The target is RsbS, a negative regulator of sigma-B from Gammaproteobacteria.

Target sequence: MEQAIPINRLKQALIVSFQVDLSLSLLATFEMTLLSRLSEEGIKGVLIDLSGLKTCGCDELMGLLALAKAVEMMGRHCVFVGLRPGLVMGMLDVGMDTSEMVSVASLEQGMELL

Starting nanobody, numbered sequentially along the chain: EVQLVESGGGLVQPGGSLTLSCAASGSISNFLAMAWYRQAPGKKRELVAGILRNGLPNYMDSVKGRFTISRDNAKNSVYLQMNSLRAEDTAVYYCTAERYSRRGGAPETYWGQGTLVTVSS

Folding the sequences together gives this model.
């Protein structure tokens, strides 16, 4: 059963927390919701919290990178939070281009970048 | 593989108008986002305006109210209407577009070659 991906607002940020394993179908639904909320007045960026994510496939991580780029094209910052070292090594092993990816350890650090 | 070709740049007086066009060699209906960036001499490339698949636009503060981005999926094109041009708008303007790969993996990002806009009296 597909669960909702909560999007909460704190000041100038939209905070997205993944509480379940990410799938491509969940990502497509999330795309529509997240990108529509970028129009809210005062939003400077999006914090994508991955700290609760236990597993994630390479294709799903690449999909998150595409969403982050779309956020950037809309003039907002996109910061990943709590990206586990194992996921980082997996991304590098398959040759993902992570050069523009902004990653921090905590939501507080992410808020400081906005 | 999609190619983006910009056109419509040129020399214009301050206060004048130009319309930039970005024509894609294929369908743009699947592009998640399309945008115009610009790069002035000696400066880093900066986002000017963006538009999502659903038509929602965004503008940098200095061009808001003067520039309008639009997309026409039937003509596979994105436009930037630039009004009330100023000297600081002088730059090479680049069209860019992003979509998911055909299998939903890594993003496919495309860039045009750029078109020069010069605002000078």
């Amino acid at each position: 059963m597909e669960q909702a991906i909560p999007i909460n607002r704190l000041k100038q940020a939209l905070i997205v927390s993944f509480q379940v394993d990410l799938s491509l179908s969940l990502l497509a639904t999330f795309e529509m919701t997240l990108l529509s909320r970028l129009s809210e007045e005062g939003i400077k960026g999006v914090l994508i919290d991955l700290s609760g994510l236990k597993t994630c496939g390479c294709d799903e991580l690449m999909g998150l990178l595409a969403l982050a780029k779309a956020v950037e094209m809309m003039g907002r910052h996109c910061v990943f939070v709590g990206l586990r070292p194992g996921l980082v090594m997996g991304m590098l092993d398959v040759g993902m281009d992570t050069s523009e990816m902004v990653s921090v350890a905590s939501l507080e650090q992410g808020m400081e970048l906005l | 593989e999609v190619q983006l070709v910009e056109s419509g740049g040129g020399l214009v007086q301050p206060g004048g108008s130009l319309t930039l066009s970005c024509a894609a060699s294929g369908s743009i209906s699947n592009f998640l986002a399309m945008a115009w960036y610009r790069q002035a001499p000696g400066k880093k490339r900066e986002l000017v305006a963006g538009i999502l698949r659903n038509g929602l636009p965004n503008y940098m503060d200095s061009v808001k109210g003067r520039f309008t981005i639009s997309r026409d999926n039937a003509k596979n094109s994105v436009y930037l209407q630039m009004n009330s041009l100023r000297a600081e708008d002088t730059a090479v303007y680049y069209c860019t577009a992003e979509r998911y790969s055909r299998r939903g993996g890594a993003p496919e990002t495309y860039w045009g070659q750029g078109t020069l806009v010069t605002v000078s009296s």

All structures and binding outcomes here are computed predictions, not measurements.

In CDR1, binder residue L32 lies against the target's E31, L35, A66, L67 and A70. Is binding diminished in the L32G variant?

Prediction: Yes, diminished. The variant cannot be placed reliably on the target, so its contacts are unknown. Glycine has no side chain and probably leaves this largely nonpolar patch uncovered. The starting sequence remains the working design.

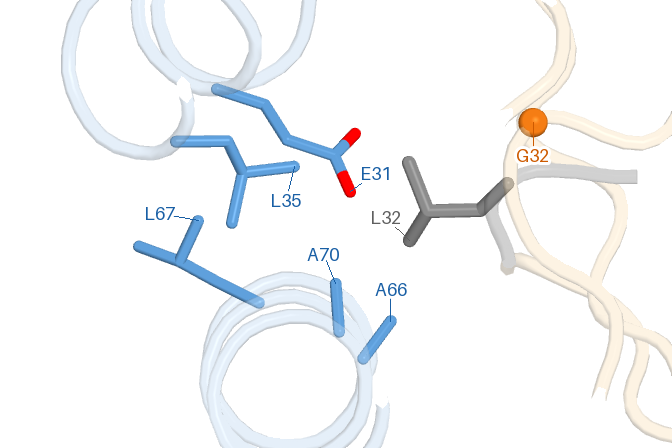
L32G, with the old residue in gray, the new in orange and target residues E31, L35, A66, L67 and A70 in blue. These views use one predicted model apiece and draw its polar contacts as dashes; the text goes by what most predictions agree on, which may be fewer bonds.

The next design pairs L32V, on that same patch, with G104Y in CDR3, where the glycine grazes target D59. Does the pair weaken binding?

Prediction: No, binding looks about the same. V32 keeps only target E31 and A70, while Y104 reaches target C58 and V94. Binder L52 and N54 also pick up target M32, and binder L56 picks up target S36. These additions may offset valine's shorter reach, but the two effects cannot be separated. Neither mutation is kept.

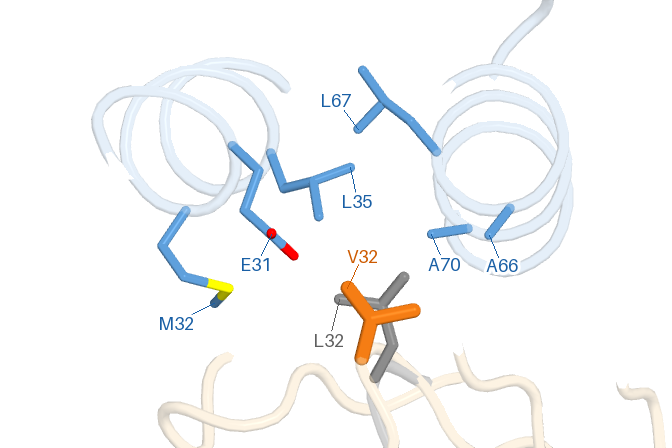
L32V among target residues E31, M32, L35, A66, L67 and A70.

In the binder's CDR3, T96 skims target M73 and G105 skims target D59 and M62. With T96M and G105I together, does the binder become less sticky toward the target?

Prediction: Yes, less sticky. No dependable bound structure emerges. Both mutations add bulk, and G105I also restricts a flexible backbone, so either could disturb the loop. The working design is unchanged.

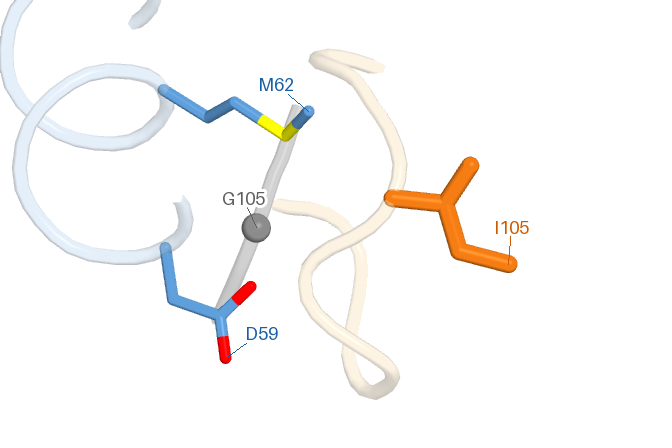
G105I, laid onto the earlier design's pose, near target D59 and M62.

Binder A35, in CDR1, rests against target M73. Would A35M be a stronger or a weaker candidate for binding?

Prediction: Weaker, it seems. Its position on the target is uncertain. Alanine's methyl group already reaches M73, so a long methionine probably has too little room, however compatible its chemistry. A35 stays.

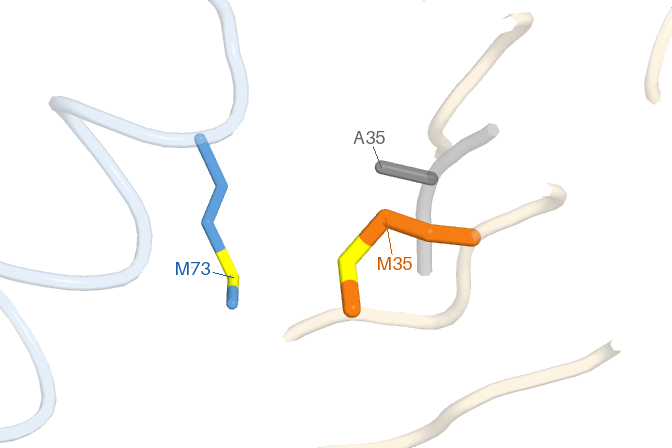
A35M beside target M73.

L32H puts a polar ring where the binder's leucine meets target E31, L35, A66, L67 and A70. Is it a gain or a loss for binding?

Prediction: Seemingly a loss. H32 touches and hydrogen-bonds to target E31 but leaves the rest of the patch. Binder L56 also loses target S39, and binder E98 loses its hydrogen bond to the backbone of target A70. The new polar bond apparently cannot repay the lost nonpolar packing, and leucine is retained.

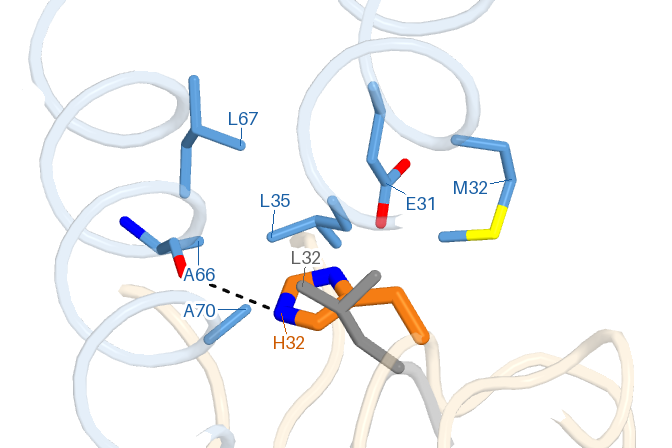
L32H with target residues E31, M32, L35, A66, L67 and A70.

Isoleucine offers that patch a side chain of leucine's size, branched closer to the backbone. Is binding diminished in the L32I variant?

Prediction: No, it is essentially undiminished. I32 contacts target E31, A66 and A70, though no longer L35 or L67. An aliphatic group of this size seems to matter more than its exact shape. With no clear advantage to the change, the working design keeps L32.

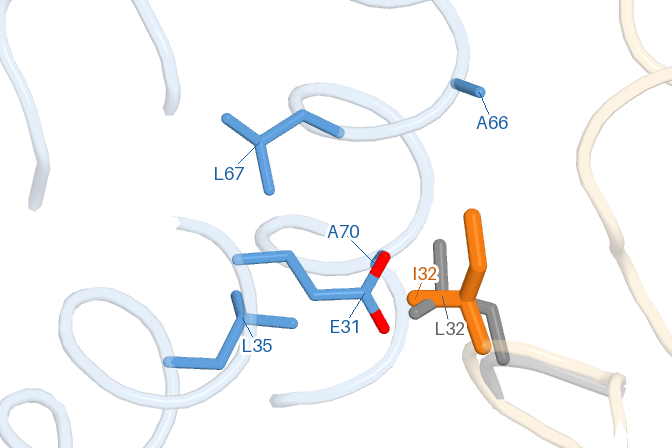
L32I with target residues E31, L35, A66, L67 and A70.

Binder I51, in CDR2, makes only glancing contact with target M74. Does I51G weaken binding?

Prediction: Yes, greatly. The modelled complex is unreliable, and so slight a contact does not explain the drop. This position usually faces the nanobody's core, so the isoleucine may brace CDR2 for its neighbors to meet the target. It stays.

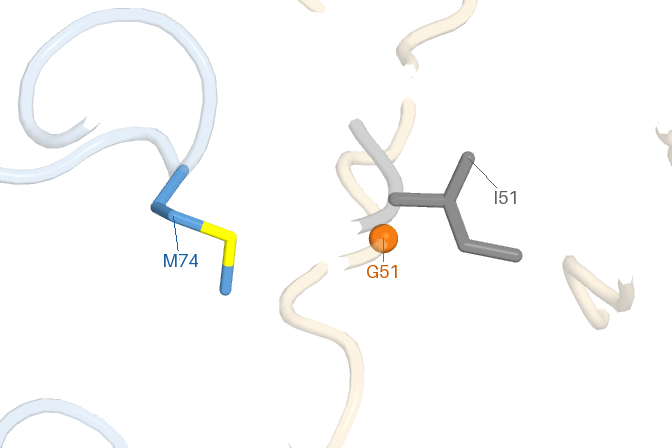
I51G near target M74.

Binder L56, in CDR2, leans on target S39 and M74, whereas T109, in CDR3, has no consistent partner. With L56V and T109Q, does the binder become less sticky?

Prediction: No, it becomes stickier. V56 only brushes target S36, S39 and M74, but Q109 now reaches target K69. Binder N54 gains a hydrogen bond to target S36, while binder L32 loses target L67. A longer polar side chain plausibly suits the lysine, though neither mutation can be credited alone. Both enter the working design.

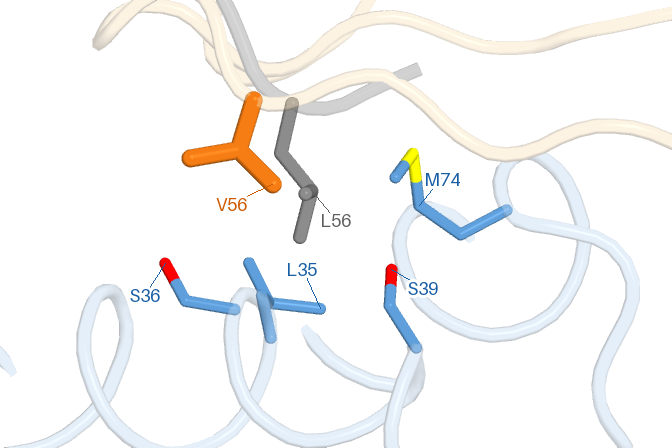
L56V with target residues L35, S36, S39 and M74.

Binder G50, in CDR2, sits just within reach of target M73 and M74. Would G50L make a stronger or a weaker candidate?

Prediction: Much weaker, it seems. No trustworthy binding arrangement is found. Leucine ordinarily pairs well with methionine, but here the absence of a side chain may be what lets the target come close. G50 is retained.

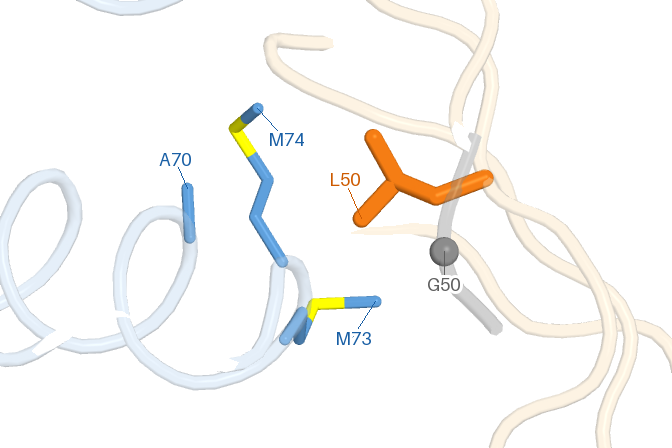
G50L with target residues A70, M73 and M74.

Binder E98, in CDR3, lies along target A66, K69 and M73 and hydrogen-bonds to the backbone of A70. Is E98F a gain or a loss for binding?

Prediction: Seemingly a loss. F98 touches the same residues without the hydrogen bond. Binder V56 gains target S36, but binder A35 loses target M73 and binder Q109 loses target K69. The broad, rigid ring may push neighboring contacts apart. The mutation is not kept.

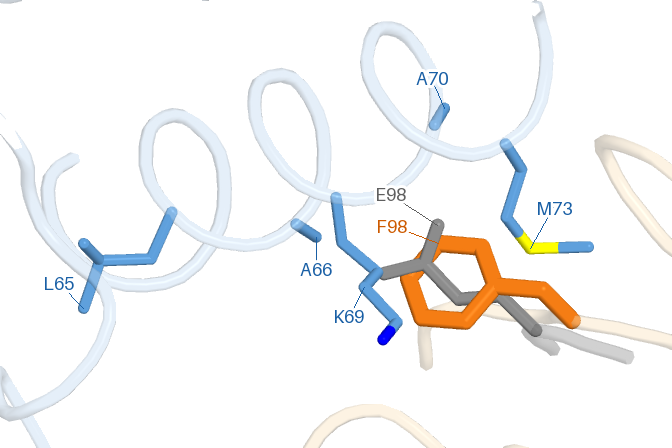
E98F with target residues L65, A66, K69, A70 and M73.

Binder A33, in CDR1, sits against target A70 and M73. Is binding diminished in the A33L variant?

Prediction: Yes, sharply diminished. The new contacts cannot be assigned with confidence. Contact between two alanines implies closely spaced backbones, which probably cannot admit a leucine. The working design keeps A33.

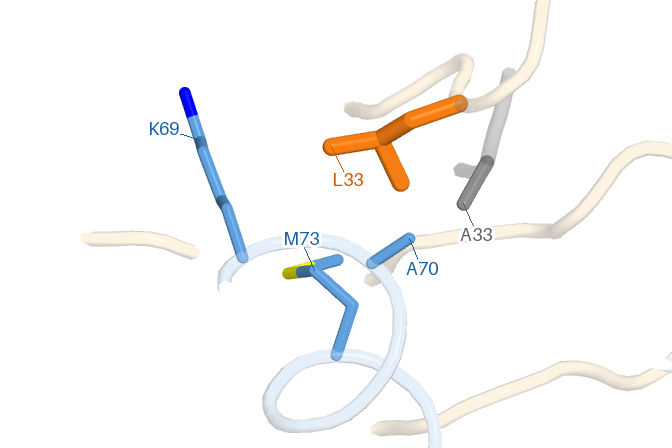
A33L with target residues K69, A70 and M73.

Binder P57, in CDR2, only grazes target M74. Does P57T weaken binding?

Prediction: No, it strengthens it. T57 still only grazes M74, and the differences appear elsewhere. Binder L32 gains packing on target A66 and L67 while losing L35, and framework residue L47 gains target M74. Binder N54 loses its hydrogen bond to target S36. Removing proline's backbone constraint may let the binder settle differently, an indirect effect. T57 joins the working design.

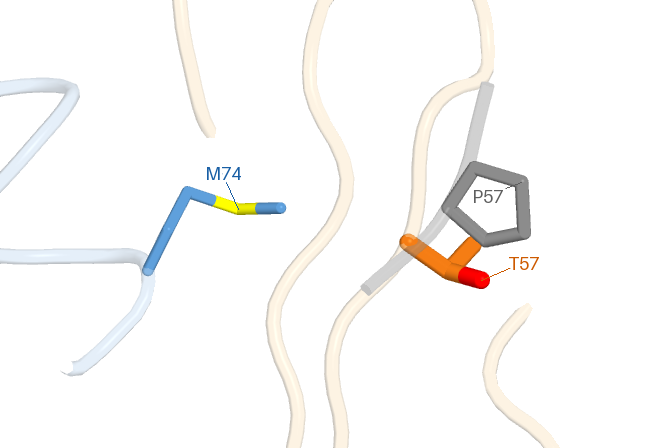
P57T near target M74.

In the working design, G50 lightly touches target M74, and P107, in CDR3, rests on target A66. With G50V and P107L, does the binder become less sticky?

Prediction: Yes, far less sticky. The bound structure is too uncertain to read. Crowding at position 50 would agree with G50L, but losing the proline could also reshape CDR3, and this design cannot divide the blame. Both mutations are dropped.

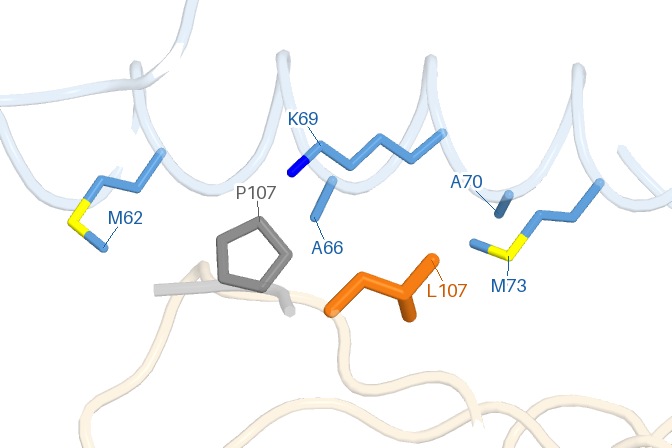
P107L with target residues M62, A66, K69, A70 and M73.

Binder N58, in CDR2, hydrogen-bonds to the backbone of target M74. Binder E98 does likewise with target A70, while touching A66, K69 and M73. Would N58Q with E98A be a stronger or a weaker candidate?

Prediction: Far weaker, it seems. Q58 touches target M74 and hydrogen-bonds to R76, while A98 keeps only target M73. Both backbone hydrogen bonds are gone. Glutamine may be too long for the original bond and alanine too short to cover the helix, though their shares are unknown. Neither is carried forward.

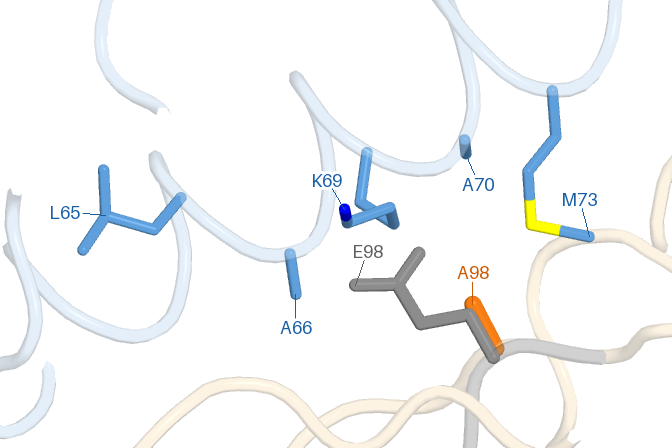
E98A with target residues L65, A66, K69, A70 and M73.

A33S adds just a hydroxyl group to the binder's alanine facing target A70 and M73. Is that a gain or a loss for binding?

Prediction: Seemingly a large loss. The variant has no well-defined placement on the target. A hydroxyl is costly to bury without a hydrogen-bond partner, so this site may be intolerant of polarity as well as bulk. Alanine stays.

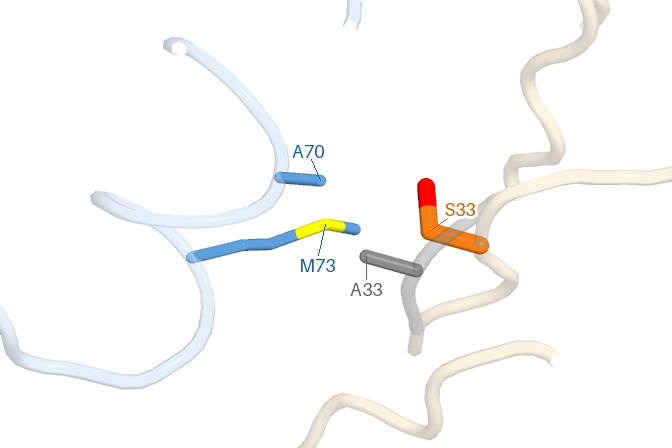
A33S beside target A70 and M73.

Binder V56 now contacts target S39, and its neighbor T57 skims target M74. Is binding diminished in the variant carrying V56S and T57M?

Prediction: Yes, diminished. S56 only brushes target L35 and M74, and M57 hardly engages M74 despite its length. Binder N58 gains a hydrogen bond to target R76, but binder N54 loses its packing on target L35. Looser CDR2 packing may be responsible, through either mutation. The working design retains V56 and T57.

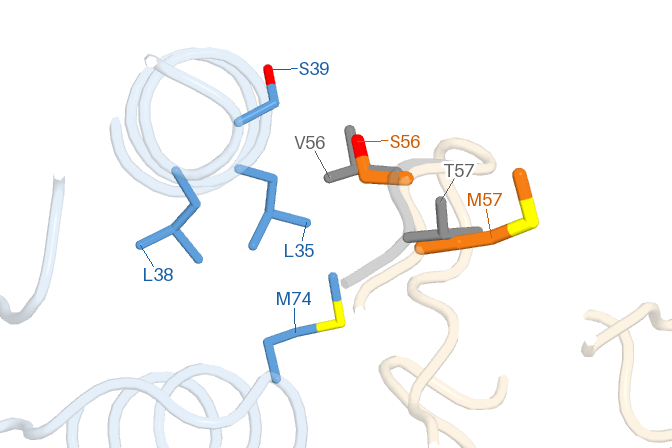
V56S and T57M with target residues L35, L38, S39 and M74.

Tryptophan brings a large aromatic side chain to where binder A33 meets target A70 and M73. Does A33W weaken binding?

Prediction: Yes, severely. No credible complex is obtained. Together with the leucine and serine variants, this suggests a tight, nonpolar space with room for little beyond a methyl group. A33 is kept.

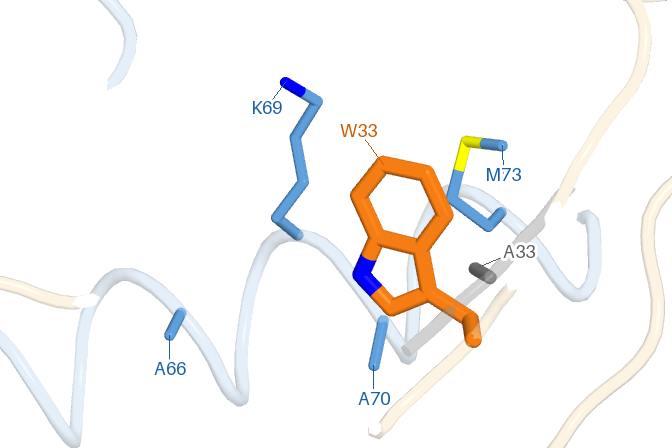
A33W with target residues A66, K69, A70 and M73.

E98L removes the charge from the binder residue that touches target A66, K69 and M73 and hydrogen-bonds to the A70 backbone. Does the binder become less sticky?

Prediction: No, it becomes stickier. L98 packs against target K69, A70 and M73, giving up A66 and the hydrogen bond. Alanine, methionine and the hydrocarbon stem of lysine offer a nonpolar surface, which leucine probably covers without the cost of burying a charge or fitting phenylalanine's ring. L98 enters the working design.

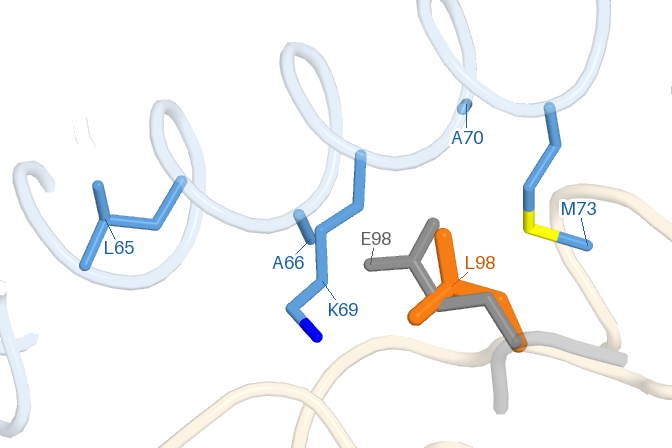
E98L with target residues L65, A66, K69, A70 and M73.

Binder P107 lies against target L65 and A66. Would P107I be a stronger or a weaker candidate?

Prediction: Much weaker, it seems. I107 keeps those partners and adds target M62. Binder L52 and N54 gain target M32, and binder L32 gains target L35. However, L32 loses target A66 and L67, and binder A33 loses target A70. Proline may hold CDR3 in a shape that lets CDR1 seat closely, a role that added contacts elsewhere do not replace. The mutation is rejected.

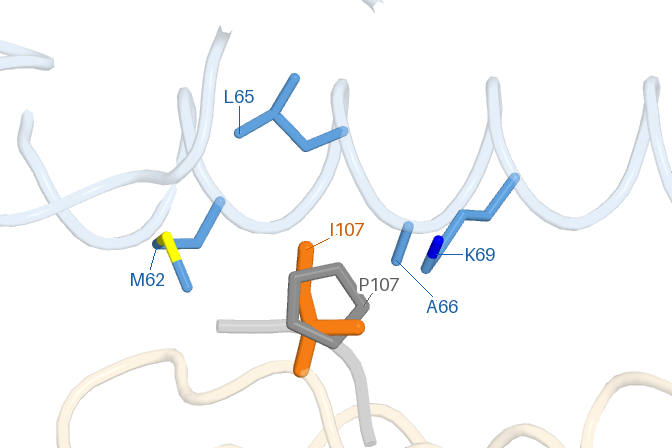
P107I with target residues M62, L65, A66 and K69.

The best design overall carries L56V, P57T, E98L and T109Q. It is predicted to bind far better than the start, and its interface is modelled with confidence.

Final sequence: EVQLVESGGGLVQPGGSLTLSCAASGSISNFLAMAWYRQAPGKKRELVAGILRNGVTNYMDSVKGRFTISRDNAKNSVYLQMNSLRAEDTAVYYCTALRYSRRGGAPEQYWGQGTLVTVSS

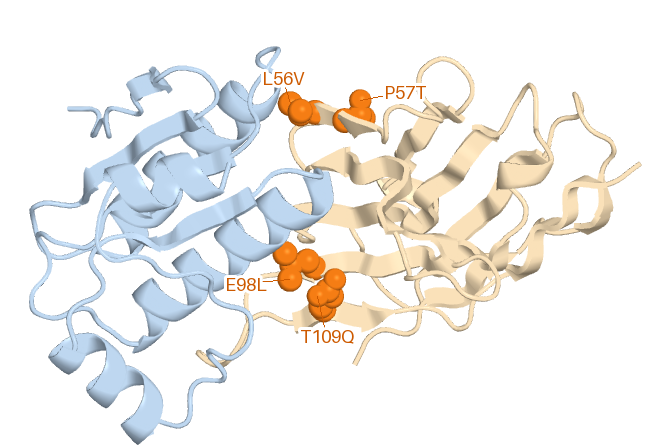
The final complex, with the target in pale blue, the binder in pale orange and the side chains that differ from the start as orange spheres.

For this target, the predictions favor close nonpolar packing on the helical surface around its A66, A70, M73 and M74. On the binder, that means leucine or isoleucine at 32, alanine at 33, leucine at 98 and proline at 107, with L47 and L52 also meeting target M74.

Polar contacts accompany this packing in the final model. Binder R53 forms a salt bridge with target E31, and binder Y100 hydrogen-bonds to the same glutamate. Binder N54 and N58 bond to the backbones of target L35 and M74, respectively, and binder Q109 bonds to target K69. The binder's V56 and Q109 are favored as a pair, and threonine is favored over proline at 57.

The predictions argue against enlarging the binder's A33, A35 or G50, putting polar groups at 32 or 33, stripping L32 or I51 down to glycine, and placing phenylalanine at 98. They favor side chains sized to the available space, and do not reward extra contacts that come at the expense of the central packing.